A binder for this site has to cover aromatic rings and aliphatic side chains while satisfying the polar groups scattered among them. Burying a phenylalanine is generally favorable, but covering the lysine, glutamate or backbone amide beside it strips away water, and that cost needs repaying with a well-placed partner. The surface belongs to a phage major tail protein of the TP901-1 family, from Carnobacteriaceae, and is built mostly from strands and loops.

The target sequence: MTVQPIEGKKVVYLVQATNAAKGTKALLPGFQTEGTWTREHEALDEQTKSGRILGYGAKTETFELTLYSAPGDGGQEVITDAYDNEGQVKVWRVELSENSDGSYPARFGYSIIQSVAISDADSFAELTVTLPVIGITQPGTLADIPEELLNLALYGFEKPGEKTGELGATQPE

The starting design, a helical minibinder of 70 residues: SSEANQELILQLQIFLAKASEERKQRFAEKIFNAQTAEEIRRILEEFGMDANVSPESLETTAAIIRRVFQ

Structure prediction before any mutation:
Amino acid sequence: MTVQPIEGKKVVYLVQATNAAKGTKALLPGFQTEGTWTREHEALDEQTKSGRILGYGAKTETFELTLYSAPGDGGQEVITDAYDNEGQVKVWRVELSENSDGSYPARFGYSIIQSVAISDADSFAELTVTLPVIGITQPGTLADIPEELLNLALYGFEKPGEKTGELGATQPE
Amino acid sequence: SSEANQELILQLQIFLAKASEERKQRFAEKIFNAQTAEEIRRILEEFGMDANVSPESLETTAAIIRRVFQ
């Protein structure tokens, strides 16, 4: 056999610019081969006479994606534009295994683009992207993935197009 | 056609997530051996994907698949 098996991802990541108009669809930023969602607590560690005491500190979350996209892909542009403009992006991590009611489990958050590595080929680019989450992600569900991904601005816990602006845009100095 | 390309890539992601290992293997072998955009279109359609995109998009999609298979 001369062909390596492709492992199918059970998760897909969608992105949307924070300045997208209400009703704007979230974008698939290319064919995704790797997606890592890392969740951590700081460990608060105190040594006492009675022994070691451990506790939970601050939460952090990060997405890391490897993807392949054609030149001019809108999802790739969302990522690179956010990096260039030091802006935020909206991110949905969507599980492709349906709930019993036909919906798809998802996590939603705002991220920055900490790093983008681009490896160009003749007809596509390979991108490796690191997206630290601002705060933590929120759980939710998305309906019909094929059609809903094209019209995600309709409903939800913050669906694409529900709000405009960056997270914390109204914060004073 | 960015929208049509996005839909095709999403369908591909779903196919690879849900298809059996045997079906993925057969798909990969057919794409690896395809020589024209129209052969690529026929294979994508055989495996249930709507491949109504440009010949250039078909060839880019196949190039990505072959890169990932390597």
């Amino acid at each position: 056999m001369t062909v390596q098996p492709i492992e199918g991802k059970k998760v897909v990541y969608l992105v949307q610019a924070t300045n997208a108009a209400k009703g704007t669809k979230a974008l698939l930023p290319g064919f995704q081969t790797e997606g890592t969602w890392t969740r951590e607590h700081e460990a608060l560690d105190e040594q006492t006479k009675s022994g070691r005491i451990l506790g939970y500190g601050a939460k952090t979350e990060t997405f890391e994606l490897t993807l392949y996209s054609a030149p001019g892909d809108g999802g790739q542009e969302v990522i690179t534009d956010a990096y260039d403009n030091e802006g935020q992006v909206k991110v949905w991590r969507v599980e492709l295994s349906e709930n019993s009611d036909g919906s798809y489990p998802a996590r939603f958050g705002y991220s920055i683009i900490q790093s983008v590595a681009i490896s160009d080929a003749d007809s596509f680019a390979e991108l490796t992207v690191t997206l630290p989450v601002i705060g933590i992600t929120q759980p939710g569900t998305l309906a019909d993935i094929p059609e809903e991904l094209l019209n995600l601005a309709l409903y939800g816990f913050e669906k694409p197009g529900e709000k405009t602006g960056e997270l914390g845009a109204t914060q004073p100095e | 056609s960015s929208e049509a390309n996005q839909e095709l890539i999403l369908q591909l992601q779903i196919f690879l997530a849900k298809a059996s290992e045997e079906r993925k293997q057969r798909f990969a072998e057919k794409i690896f051996n395809a020589q024209t955009a129209e052969e690529i279109r026929r294979i994508l359609e055989e495996f249930g994907m709507d491949a109504n995109v440009s010949p250039e998009s078909l060839e880019t999609t196949a190039a990505i698949i072959r890169r990932v298979f390597q």

Nothing here is measured; every structure and every effect on binding is computed.

In the starting model, the binder leans on the target mainly with helices 1 and 4. Its Ile9, Leu12, Gln13, Leu16, Ile64 and Val68 gather around the target's Phe31, while its Glu3 and Arg67 form salt bridges with the target's Lys25 and Glu126, respectively. Each variant makes one edit to the best design so far and is compared with that design.

The first edit is F69G. The binder's Phe69 sits in the loop after helix 4, resting against the target's Val3, Pro5 and Ile6. For this binder, F69G is predicted to hinder binding severely, and the edit is dropped. The variant cannot be placed reliably on the target, so there are no new contacts to read. Glycine removes the side chain and frees the backbone, and either the lost bulk or the added flexibility could unsettle this end of the binder.

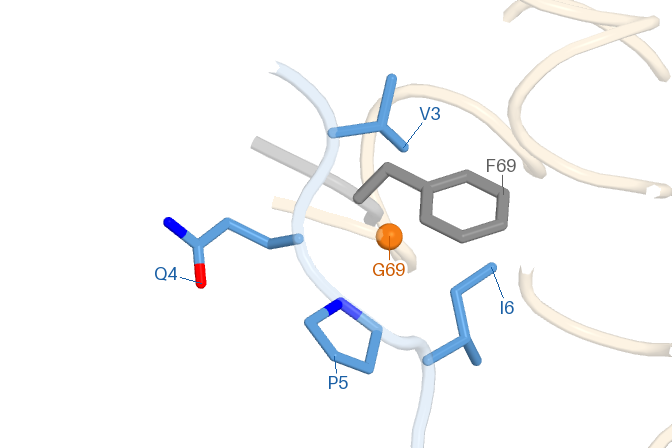
F69G laid onto the earlier design's pose, with the old side chain in gray, the new residue in orange and the target's Val3, Gln4, Pro5 and Ile6 in blue. Dashes in these pictures mark polar contacts in a single prediction; the text counts only contacts that most of the models share.

I64E changes a helix 4 residue that nestles among the target's Phe31, Tyr68 and Phe124. The change is expected to hurt binding badly, so Ile64 stays. No dependable complex emerges. The likely reason is that a carboxylate must give up its water to enter this aromatic patch, and the rings offer no positive charge in return.

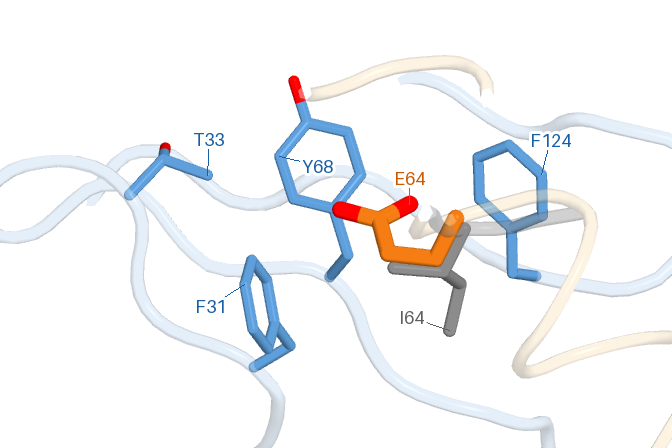
I64E laid onto the earlier design's pose, among the target's Phe31, Thr33, Tyr68 and Phe124.

On helix 1, Q13S replaces a glutamine that lies against the target's Phe31 and Gln32 and hydrogen bonds to the Gln32 backbone. The variant's affinity is estimated to be far lower than that of the best design so far, and it is set aside. Its position on the target is uncertain. Serine can form hydrogen bonds too, but it is probably too short to reach the same backbone or fill the same space.

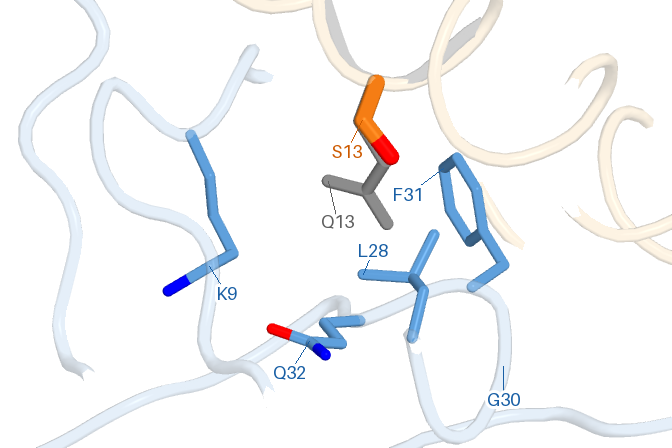
Q13S laid onto the earlier design's pose, near the target's Gly30, Phe31 and Gln32.

Q6K alters another helix 1 glutamine, which touches the target's Leu27 and hydrogen bonds to the backbone of Leu28. This variant probably binds much worse, according to the prediction, and Gln6 is retained. The model settles on no trustworthy arrangement. A neutral amide can both donate and accept hydrogen bonds, whereas lysine only donates and brings a charge that may sit poorly beside leucines.

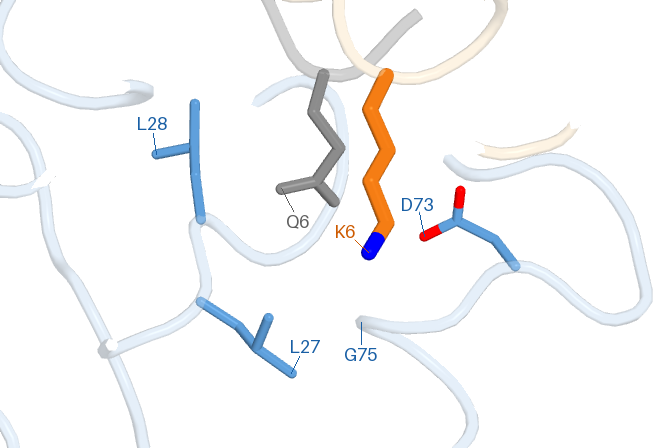
Q6K beside the target's Leu27, Leu28, Asp73 and Gly75.

E21L swaps out a helix 2 glutamate that only grazes the target's Ile6. The variant shows sharply reduced predicted binding and is discarded. It has no reliable docked structure, and so faint an original contact does not explain so large a loss. Glu21 may matter to the binder's own helix or charge balance.

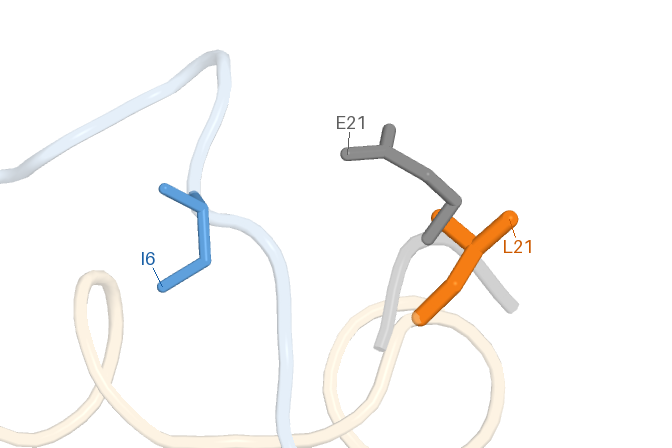
E21L and the target's Ile6.

Q13H returns to the binder glutamine that meets the target's Phe31 and Gln32 and bonds to the latter's backbone. For this binder, Q13H is predicted to help binding, and the variant becomes the best design so far. His13 keeps those interactions and also reaches the target's Val12. A plausible reading is that the compact ring preserves the hydrogen bond while presenting a flatter, more rigid surface for packing.

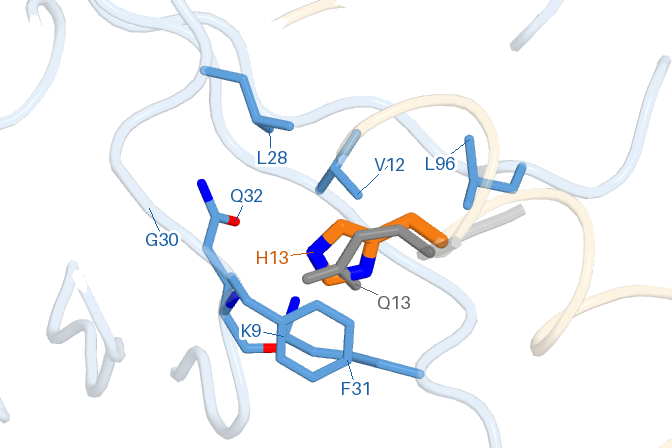
Q13H among the target's Val12, Leu28, Phe31 and Gln32.

With His13 in place, T60N edits a helix 4 threonine that rests on the target's Ala70. The change is computed to hurt binding, so Thr60 remains. Asn60 still touches Ala70, and the binder's Ala17 gains packing against the target's Lys10, so the contacts offer no clear explanation. Threonine's methyl group may simply suit a small nonpolar neighbor better than an amide does.

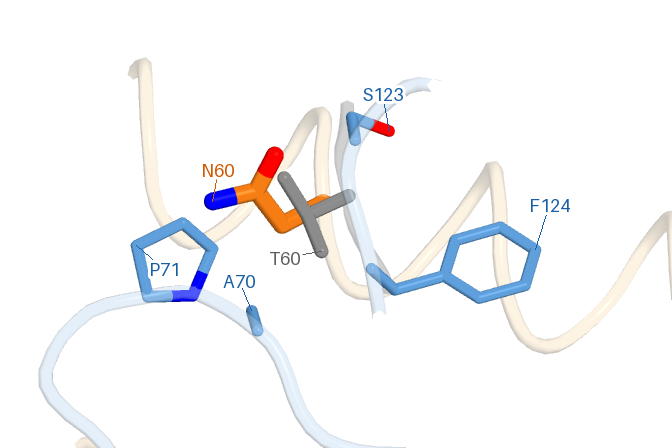
T60N near the target's Ala70, Pro71, Ser123 and Phe124.

S2D sits at the start of helix 1, where serine just brushes the target's Gly74. The variant's affinity is estimated to be higher than that of the best design so far, and Q13H/S2D is carried forward. Asp2 forms a hydrogen bond to the Gly74 backbone. That glycine lies in a target helix, and a carboxylate is a good acceptor for an exposed backbone NH. Aspartate also tends to stabilize the beginning of its own helix, which may contribute.

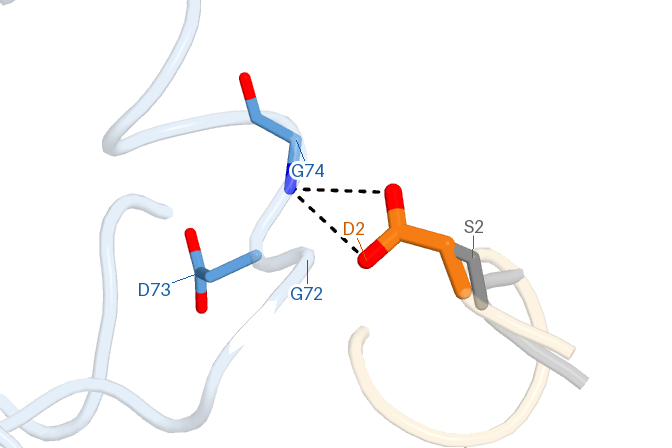
S2D alongside the target's Gly72, Asp73 and Gly74.

I14M replaces a helix 1 isoleucine that leans on the target's Ile145 and Pro146. The model suggests that this variant binds worse, and it is not kept. Met14 contacts the target's Leu96 instead, while the binder's Gln25 and Phe32 lose their hold on the target's Val3. The longer, more flexible side chain may seat the binder differently, at a cost beyond the edited position.

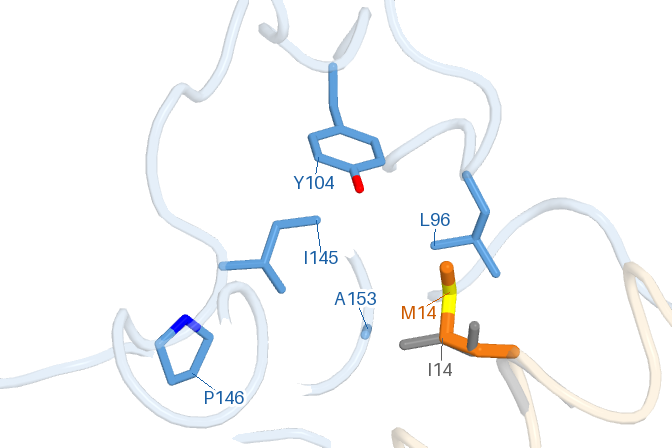
I14M with the target's Leu96, Tyr104, Ile145 and Pro146.

E7D shortens a helix 1 glutamate that lies against the target's Leu150. The variant shows reduced binding in the prediction, so Glu7 stays. Asp7 has no persistent partner on the target. The binder's Leu10 and Ile14 also part from the target's Pro146, and its Val68 from the target's Thr33. With the charge unchanged, the shorter reach or aspartate's weaker preference for helices is the likelier cause.

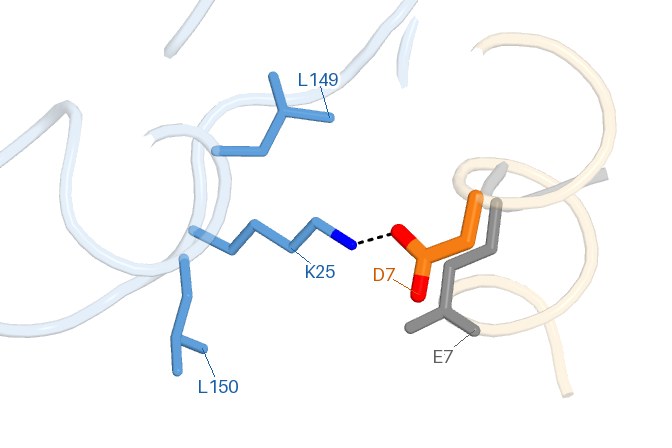
E7D near the target's Lys25, Leu149 and Leu150.

I65V trims one carbon from a helix 4 residue that has no lasting contact with the target. For this binder, I65V is expected to hinder binding greatly, and it is dropped. Val65 makes no lasting contact either, yet over on helix 1, Leu10 loses the target's Pro146 and Leu149, and Ile14 loses Pro146. Ile65 may help hold the binder's helices in register, letting a small internal change travel to the interface.

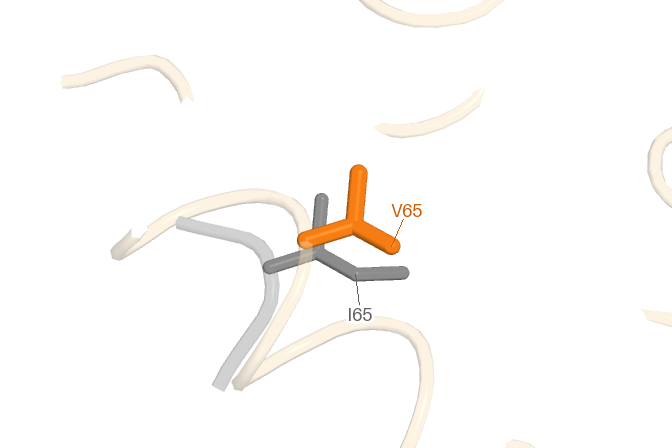
I65V, with no target residue close enough to be drawn.

H13Q puts glutamine back, now with Asp2 present, in place of the histidine that touches the target's Val12, Phe31 and Gln32. The change is predicted to hurt binding heavily, and His13 stays. Gln13 touches the same residues and keeps the backbone hydrogen bond, so reaching Val12 cannot alone explain histidine's advantage. Elsewhere, the binder's Glu7 gains the target's Leu149, but its Gln6 loses packing with Leu28, and its Leu10 and Ile14 lose Pro146. Perhaps the ring helps set the lie of the whole helix.

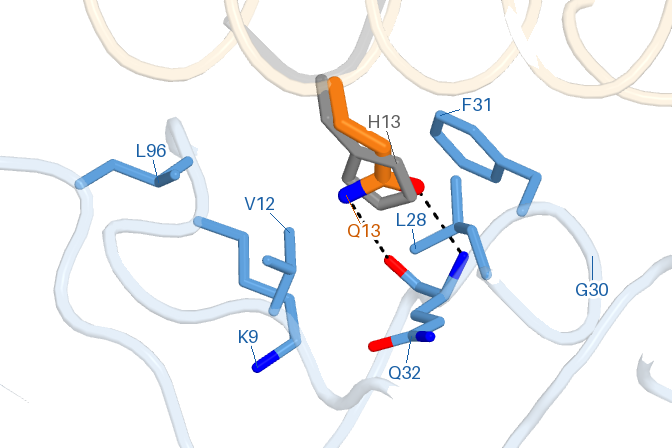
H13Q in the Asp2 design, with the target's Val12, Leu28, Phe31 and Gln32.

N33V changes a helix 2 asparagine with no regular partner on the target. The variant's affinity is estimated to be close to that of the best design so far, which keeps its place. Val33 likewise finds no partner, and the binder's Ile14 slips off the target's Pro146. Position 33 seems to contribute little to the interface, and that Pro146 contact can apparently lapse without much cost.

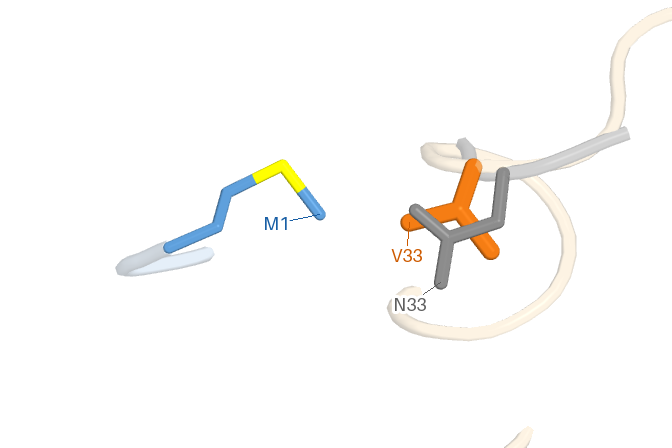
N33V and the target's Met1.

F69M revisits the binder's end loop, where phenylalanine now rests on the target's Pro5 and Ile6. This variant probably binds better, by the model's estimate, making S2D/Q13H/F69M the best design so far. Met69 holds no consistent contact with the target, and the binder's Ile14 loses Pro146, so the contacts do not account for the gain. Taken with F69G, the result suggests that the ring is dispensable, while a sizable side chain or a backbone less mobile than glycine's is useful.

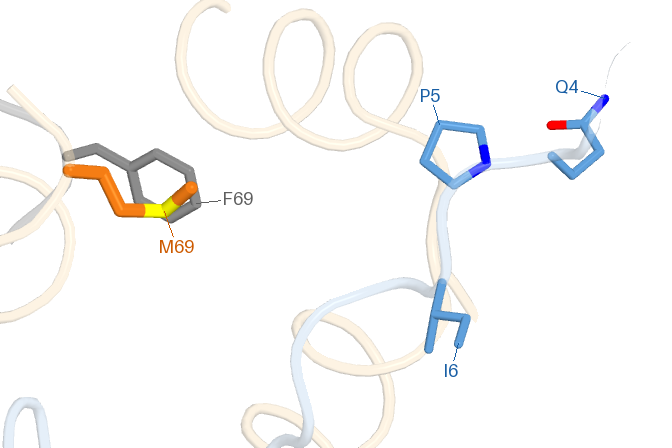
F69M beside the target's Gln4, Pro5 and Ile6.

H13Q comes up again with Met69 present, replacing the ring that meets the target's Val12, Phe31 and Gln32. The variant shows greatly reduced computed binding, and histidine is retained. Gln13 keeps Phe31, Gln32 and the backbone hydrogen bond but misses Val12 this time, while the binder's Leu10 picks up the target's Leu28. The preference for histidine holds across backgrounds even as the contacts vary, which points toward its shape or rigidity.

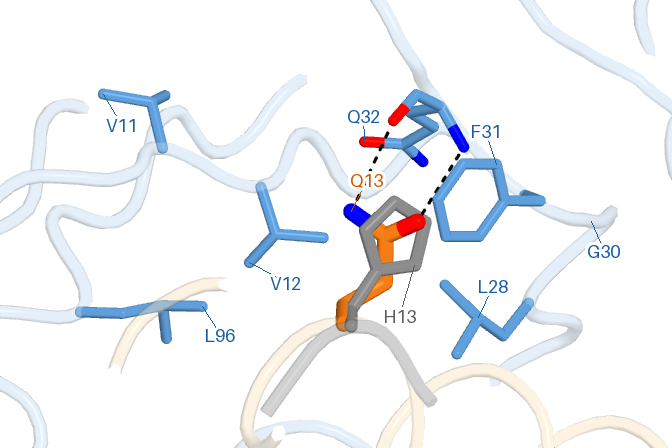
H13Q in the Met69 design, with the target's Val12, Leu28, Phe31 and Gln32.

H13Y offers a different ring where histidine fits against the target's Val12, Phe31 and Gln32 and bonds to the backbone. For this binder, H13Y is predicted to hinder binding drastically, so His13 stays. No credible placement is found for the variant. Tyrosine is probably too large, and its hydroxyl would lie too far out to reproduce histidine's hydrogen bond.

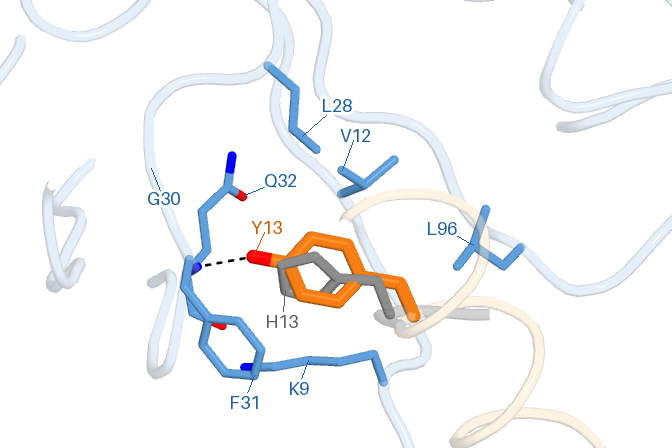
H13Y among the target's Val12, Gly30, Phe31 and Gln32.

One turn along helix 1, A17V enlarges an alanine tucked against the target's Lys10 and Leu96. The change is expected to hurt binding and is not carried forward. Val17 keeps Lys10 but loses Leu96, and the binder's Ile65 now touches the target's Ile6. A branched side chain may prevent the close approach that alanine allows, and valine is also less at home in a helix.

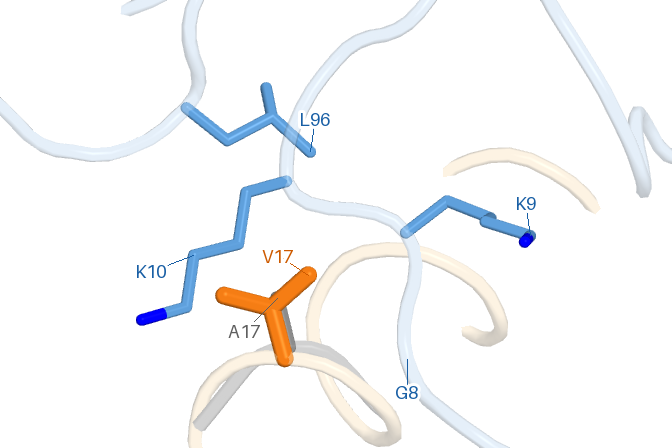
A17V with the old binder laid onto the new pose, near the target's Gly8, Lys9, Lys10 and Leu96.

L12H replaces a helix 1 leucine that presses on the target's Phe31. The prediction is that this variant probably binds far worse, and Leu12 stays. His12 still touches Phe31, but the binder shifts: its Ile65 comes onto that ring as Leu16 leaves, its Thr60 parts from the target's Ala70, and its Arg67 loses the salt bridge to Glu126. Unlike His13, this histidine shows no hydrogen bond to the target, so its polarity probably disturbs the hydrophobic cluster without compensation.

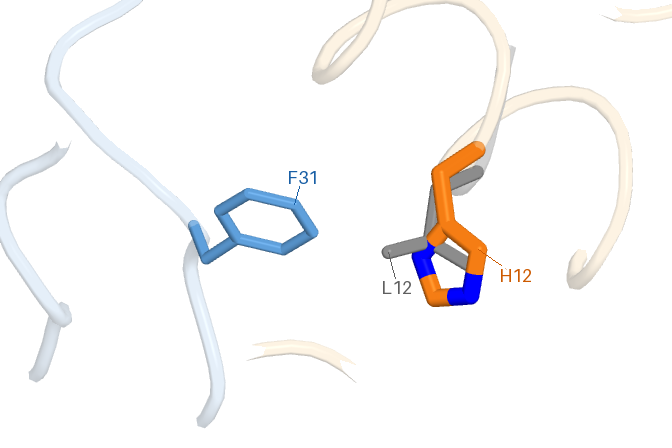
L12H and the target's Phe31.

The best design overall carries S2D/Q13H/F69M. It is predicted to bind far better than the starting design, and its interface is modelled with confidence.

Its sequence: SDEANQELILQLHIFLAKASEERKQRFAEKIFNAQTAEEIRRILEEFGMDANVSPESLETTAAIIRRVMQ

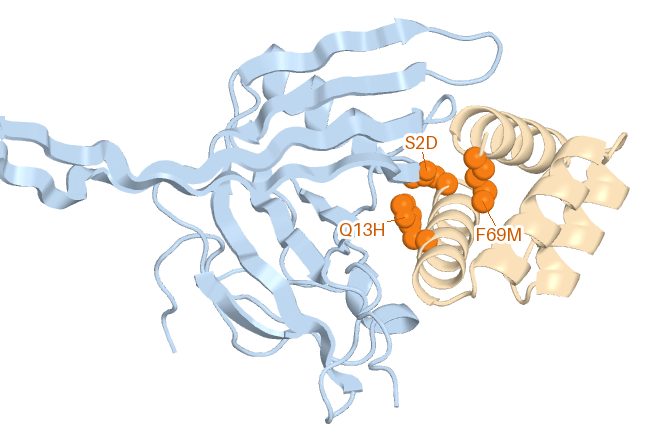
The whole final complex, with the target in pale blue, the binder in pale orange and the side chains changed by S2D/Q13H/F69M as orange spheres.

The predictions favor a binder that wraps the target's Phe31, Tyr68 and Phe124 in nonpolar side chains. Here Ile9, Leu12 and Leu16 on helix 1 and Ala63, Ile64 and Val68 on helix 4 do that job, and glutamate at 64 or histidine at 12 is very costly. Around this center, they favor polar groups that reach the target's backbone: Asp2 to Gly74, Gln6 to Leu28 and His13 to Gln32. Position 13 is particular about shape, preferring histidine to glutamine and tolerating neither serine nor tyrosine. In the final model, the binder's Glu3, Lys18 and Arg67 add salt bridges to the target's Lys25, Glu98 and Glu126, though no variant tests them directly.

At the edges, the predictions favor a small alanine at binder position 17, branched isoleucine at 14, threonine at 60 and glutamate over aspartate at 7. They argue against lysine at 6, and against treating residues with little target contact as free to change: Glu21 and Ile65 are best kept, and position 69 does best with methionine and poorly with glycine.